Side chain changes in a minibinder for an RES family NAD+ phosphorylase

Target, an RES family NAD+ phosphorylase from Pseudomonadota: MVRRNFLQIQGVFYRSVLATNAGAVLDPPGPQSAGRYHRHGQPALYMSPLPEWSISAVSGYMREDGLARVLIPISVTDAWVLDQRNEELSLRMGINPQTSNGSWREAIRSGLVPGSWVNADRARASGADGMIDCSRNIPNGWHLCLFRWNEPETPQVKVCGDPINVSLS

Starting minibinder, 72 residues: MSEIVKKFEDGELTDEEVFKELEKLAKKNQKDDPKYRKILLLIIRFSRKRFKSMDFEGKIKYAKWLVNLIEN

Computed backbone of the complex, before any changes:
């Protein structure tokens, strides 16, 4: 509708997943899954604009579990997202980007609602296709989280290249 | 506190030399198993393309990020 409050995103993005899950790379999370920008049962698709940012995001888990990942290139077309890097615009839309940076796991453990969930709820209600997540570690880094895709009137996403093995022998 | 970053800040290393030093640092890190070392080298290799498009202050920050990733 009026999209001046959203950033148009398109291009090639990258998602690192367990090698055994490569065929399901575009599937929404399972009903028991929660993340920074999705409550249990909500769809979310997390991606990085650069391959090294995607690999970095999973590298700690790989150190802990020793399980192989693959890096999958994904084309994204016509996504209109709330850009949390624009603090002024975000605040006008009732979203405080700083509250997205807190530990969502610790909030849940303490019986609280994570600030990132409140921000994501507001972005979903505003009609955004997704949000930009500001990286807490990577200089000027960011990630894309889509809330909807491959449905009528939503962004089209598809695998657009061969998986790249991440630390398989 | 990284010697690589200090030398780069002081103009003693070129962009290419920074990446050669980062690769050496990753290869010498014996606390990580060989699979994790390959992940670090892959991140360094992809980062090399990105590095050239940054301004100098951005390059310093990115090199610091890469050193921290290798060492921690």
């Amino acid at each position: 509708m009026v999209r001046r409050n959203f950033l148009q995103i398109q291009g090639v993005f990258y998602r690192s997943v367990l090698a055994t899950n490569a065929g399901a790379v575009l599937d929404p999370p399972g009903p028991q899954s929660a993340g920074r920008y999705h409550r249990h049962g909500q769809p979310a698709l997390y991606m990085s604009p650069l391959p090294e940012w995607s690999i970095s995001a999973v590298s700690g888990y790989m150190r802990e579990d020793g399980l192989a990942r693959v890096l999958i290139p994904i084309s994204v077309t016509d996504a209109w997202v709330l850009d949390q890097r624009n603090e002024e615009l975000s605040l006008r839309m009732g979203i405080n980007p700083q509250t997205s940076n807190g530990s969502w796991r610790e909030a849940i453990r303490s019986g609280l609602v994570p600030g990132s969930w409140v921000n994501a709820d507001r972005a979903r209600a505003s009609g955004a296709d997704g949000m930009i997540d500001c990286s807490r570690n990577i200089p000027n880094g960011w990630h894309l989280c889509l809330f909807r895709w491959n449905e009528p009137e939503t962004p089209q996403v598809k695998v657009c290249g061969d998986p790249i093995n991440v630390s398989l022998s | 506190m990284s010697e690589i970053v200090k030398k780069f800040e002081d103009g003693e290393l070129t962009d290419e030399e920074v990446f050669k030093e980062l690769e050496k640092l990753a290869k010498k890190n014996q606390k990580d198993d060989p699979k994790y070392r390959k992940i670090l080298l892959l991140i360094i290799r992809f980062s090399r393309k990105r590095f050239k498009s940054m301004d100098f202050e951005g390059k310093i920050k990115y090199a610091k990020w890469l050193v921290n990733l290798i060492e921690n």

The site centers on a helical stretch of the target bearing P51, E52, W53, I55, S56, M62 and R63, bordered by strand residue L71 and loop residues L50, I138 and P139. The starting binder meets it mainly with helix 3 (Y36, I39, L42, I43, F46, R50) and helix 4 (K61, Y62, W65). All structures here, and all verdicts on whether binding rises, falls or holds steady, come from computation rather than measurement. Each variant is compared with the baseline, the best design up to that point.

Q: What does R48K, in the binder's helix 3, do?

A: R48K is predicted to bind better and becomes the baseline. Neither arginine nor lysine keeps a steady contact with the target here, and both are positive. Elsewhere, binder K38 now rests against target S169 and hydrogen bonds to its backbone. The benefit may be indirect, since contacts at position 48 do not explain it.

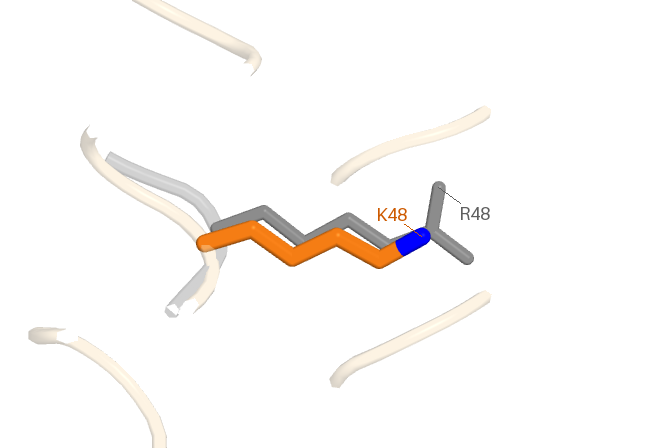
R48K, with no target residue near enough to draw; close-ups show the old side chain in gray, the new one in orange and target residues in blue. Each close-up shows one of several predicted models, with close polar atoms joined by dashes; the text counts only contacts that most of the models share.

Q: How does F46I, in the same helix, fare?

A: The modelled interface deteriorates, so F46 stays. The phenylalanine lies against target P51, E52, I55 and L71, whereas isoleucine reaches only P51 and E52. The shorter, branched side chain probably leaves the hydrophobic I55 and L71 less covered, and a new salt bridge from binder R50 to target E52 does not make up the difference.

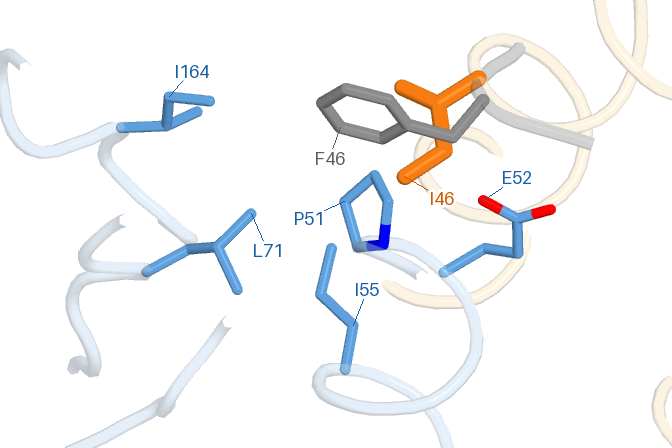
F46I with target P51, E52, I55, L71 and I164.

Q: What follows from I39P, earlier in helix 3?

A: I39P is favored by the calculation and joins the baseline. Proline touches target M62, V166 and L168, just as isoleucine does. Around it, binder K38 trades its contacts with target S169 for packing against S167, binder R50 gains a salt bridge to target E52, and binder D32 loses one to target R63. Proline restricts the backbone and may shift how the helix sits, but the contacts single out no cause.

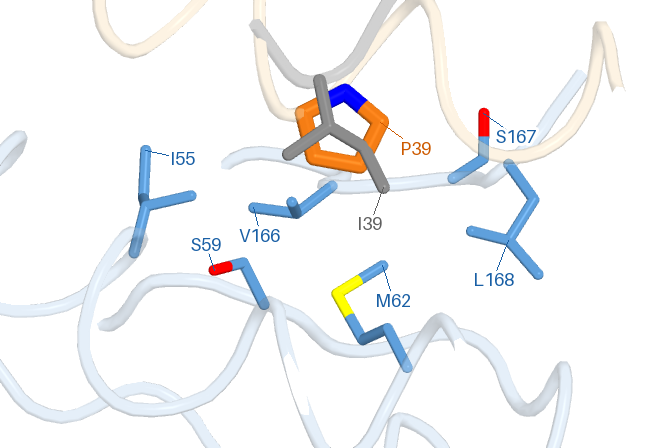
I39P with target I55, S59, M62, V166, S167 and L168.

Q: What is the effect of R50Y, toward the other end of that helix?

A: R50Y is expected to help, and the baseline becomes R48K+I39P+R50Y. Arginine leans on target L50 and forms a salt bridge with E52. Tyrosine gives up the bridge, keeps L50 and adds target W53. An aromatic ring against leucine and tryptophan plausibly buries enough nonpolar surface to outweigh the lost charge pair.

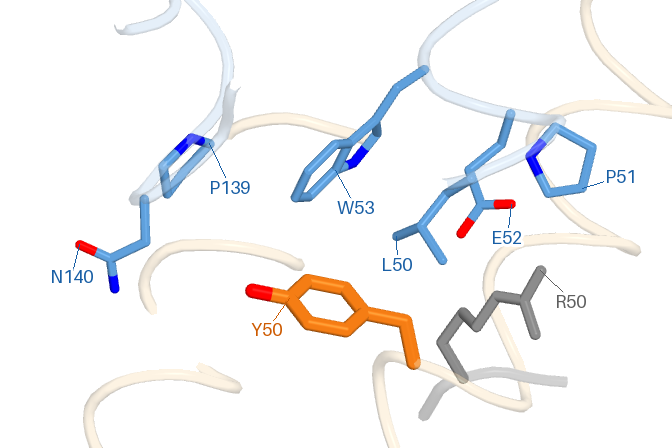
R50Y with target L50, P51, E52, W53, P139 and N140.

Q: How does K35R, also in helix 3, compare?

A: It is about level by the score, so K35 is retained. Lysine only grazes target G66, S167 and L168. Arginine settles against L168, but binder K38 loses its packing with target S167, and the gain and loss may cancel.

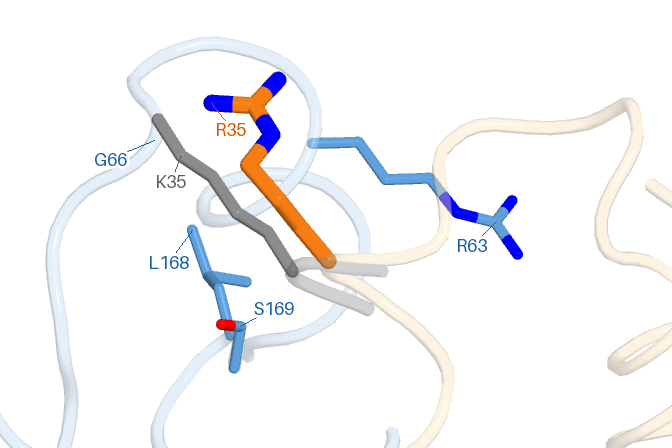
K35R with target R63, G66, L168 and S169.

Q: What happens with G58E, in the binder's helix 4?

A: Predicted binding is essentially unchanged, and the mutation is set aside. Glycine has no lasting target contact, and glutamate merely brushes target N140. The position seems too peripheral for the added side chain to matter.

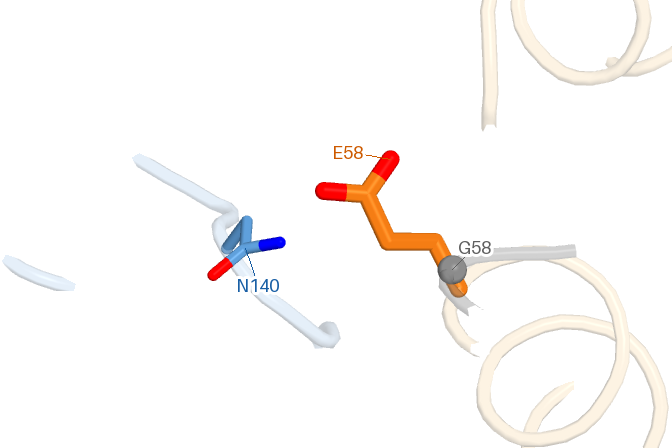
G58E with target N140.

Q: What does P39I, which restores the starting residue, do to this baseline?

A: The calculation has no real preference, so P39 stays. Proline contacts target M62 and V166, while isoleucine keeps only M62. Packing also lapses between binder L42 and target I55, and between binder I43 and target E52. These losses do not explain the tie. Proline's earlier advantage does not reappear with Y50 present, so it may depend on the surrounding sequence.

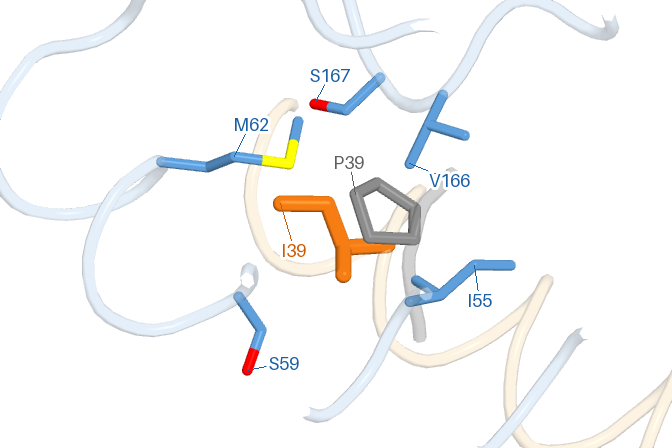
P39I with target I55, S59, M62, V166 and S167.

Q: How does the design respond to S47R, in helix 3?

A: The variant is predicted to bind far worse and is dropped. Serine makes only glancing contact with target E52. With arginine, the binder cannot be placed reliably, so its new contacts are unknown. Position 47 lies among binder I43, F46 and Y50, which all press on the target, and a long side chain may not fit there.

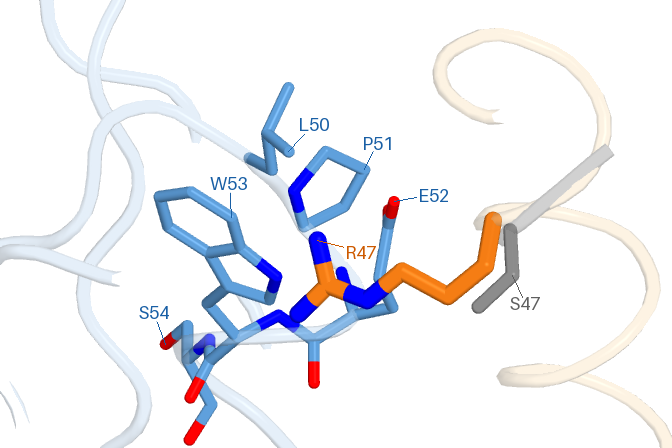
S47R laid onto the baseline's pose, with target L50, P51, E52, W53 and S54.

Q: What comes of F56K, in helix 4?

A: It is expected neither to help nor to hurt, and the baseline stands. Neither phenylalanine nor lysine holds a contact with the target, which probably explains why so large a chemical change makes so little difference.

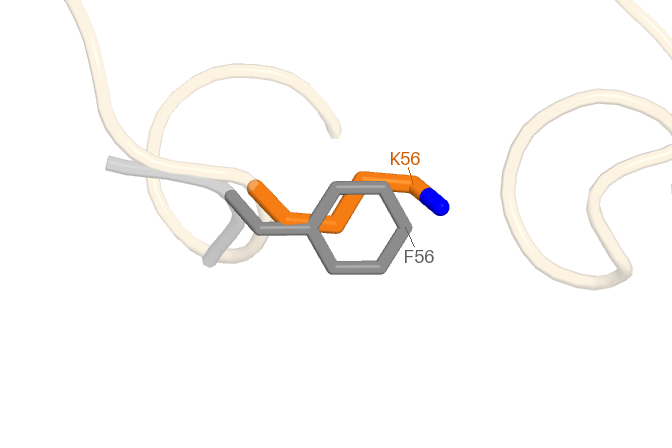
F56K, with no target residue close enough to be shown.

Q: Where does F46Y leave the design?

A: The modelled interface holds about steady, and F46 is kept. Tyrosine preserves the packing against target P51, E52 and I55, though not L71. Taken with F46I, this suggests that an aromatic ring reaching I55 matters more than the L71 contact.

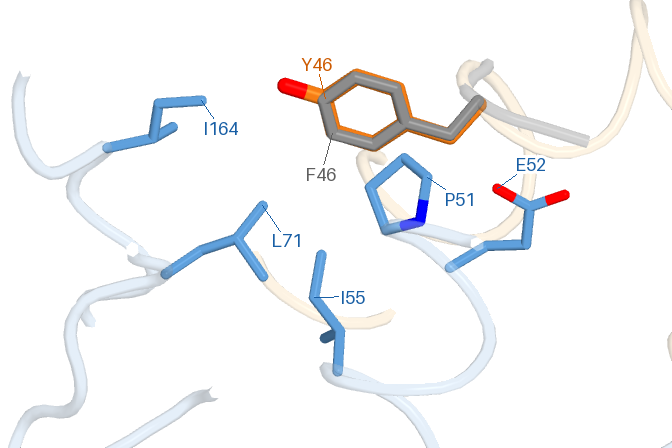
F46Y with target P51, E52, I55, L71 and I164.

Q: What is the result of S47H?

A: S47H is strongly disfavored by the calculation and is not adopted. Serine sits lightly beside target E52, while the histidine variant yields no trustworthy bound arrangement. Histidine is shorter than arginine and mostly neutral, so bulk looks a likelier shared problem than charge.

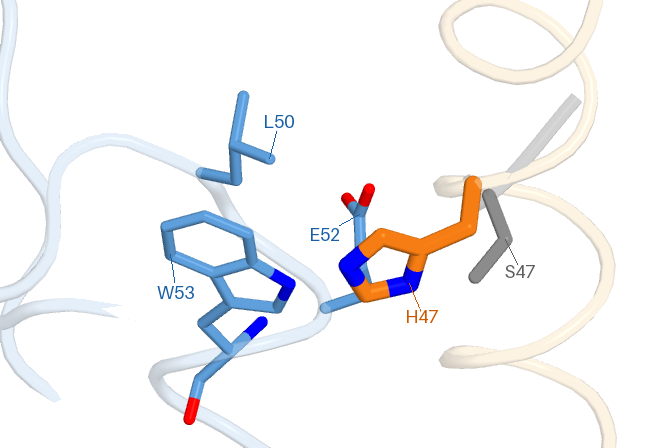
S47H superimposed on the baseline's pose, with target L50, E52 and W53.

Q: How does L42G, in helix 3, turn out?

A: It is far inferior by the score, so L42 remains. Leucine nestles against target I55, and with glycine no dependable complex emerges. Glycine removes the hydrophobic side chain and also tends to loosen helices, and either effect could be responsible.

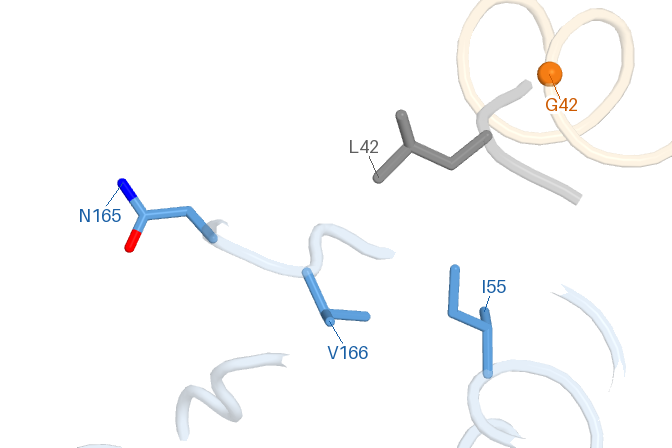
L42G with target I55, N165 and V166.

Q: What does S47M do?

A: The modelled interface deteriorates sharply, and serine is kept. In place of the faint contact with target E52, there is no well-defined binding geometry to inspect. Methionine is flexible and uncharged, which strengthens the inference that space is the limit.

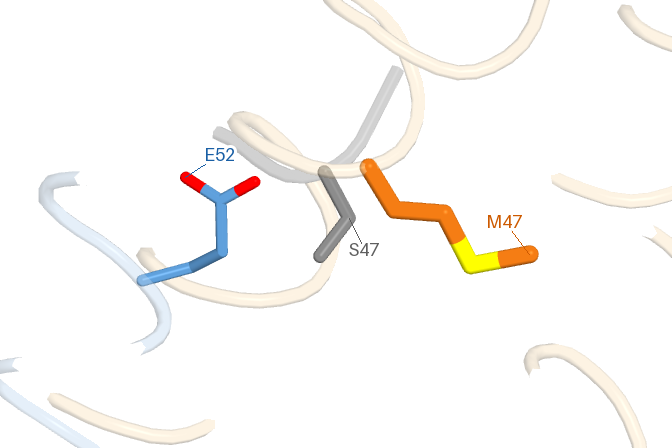
S47M overlaid on the baseline's pose, with target E52.

Q: How does S47N compare with the baseline?

A: S47N is expected to hurt greatly and is discarded. The binder's placement again becomes uncertain, leaving nothing to compare with serine's slight touch on target E52. Asparagine is polar like serine and only modestly larger, so there appears to be very little spare room.

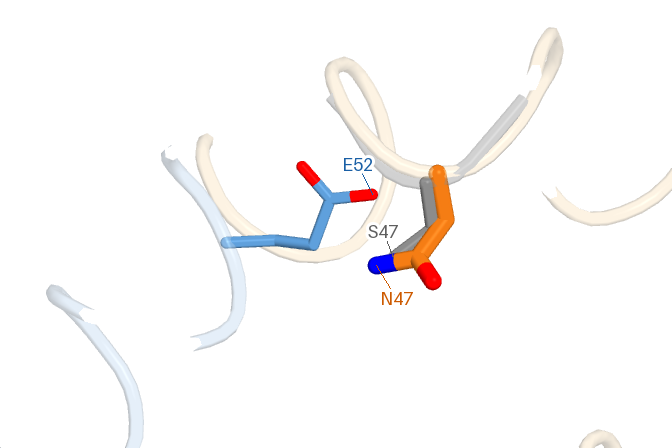
S47N with target E52.

Q: What happens with F46K?

A: This variant is predicted to bind much worse, and F46 stays. Phenylalanine covers target P51, E52, I55 and L71, whereas lysine gives no credible docked model. Although lysine could in principle pair with E52, it probably suits this largely nonpolar patch poorly, bringing a charge and lacking the ring's broad face.

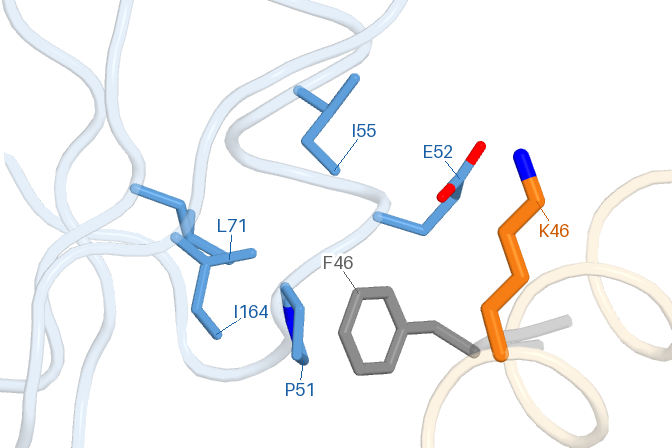
F46K with target P51, E52, I55, L71 and I164.

The best design overall is R48K+I39P+R50Y. It is predicted to bind far better than the starting design, and its interface is modelled with confidence.

Final sequence: MSEIVKKFEDGELTDEEVFKELEKLAKKNQKDDPKYRKPLLLIIRFSKKYFKSMDFEGKIKYAKWLVNLIEN

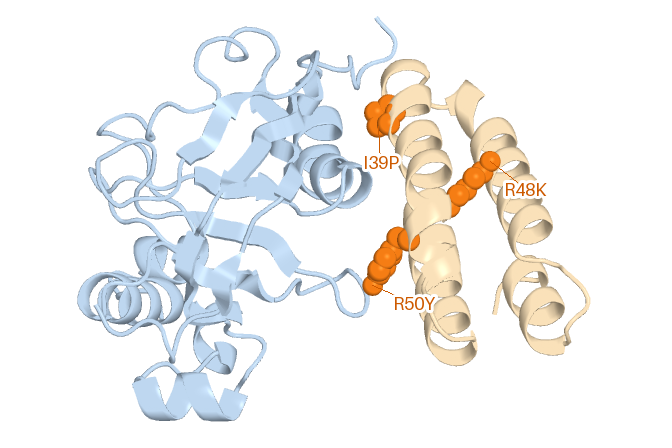
The whole final complex, with the target in pale blue, the binder in pale orange and the side chains that differ from the start as orange spheres.

For this target, the predictions favor a largely hydrophobic face on binder helix 3. Position 46 does best with an aromatic ring, phenylalanine or tyrosine, over target P51, E52 and I55. At position 50, tyrosine against target L50 and W53 is preferred to a salt-bridging arginine. Binder L42 and I43 cover target I55, and position 39 meets target M62, with proline and isoleucine about equal once Y50 is present. Lysine is favored over arginine at 48, although it has no steady contact of its own.

The rest of the modelled interface comes from positions that no variant tests. Binder Y36 lies against target R63, and binder K38 reaches the target loop at N165, S167 and L168. On helix 4, K61, Y62 and W65 gather around target P139, with Y62 hydrogen bonding to target W53. The substitutions tried at binder positions 35, 56 and 58 make little computed difference.

The predictions argue against isoleucine and especially lysine at 46, and against glycine at 42. Most consistently, they favor keeping the small serine at 47, where every larger residue tried, whether charged, polar or nonpolar, is strongly disfavored.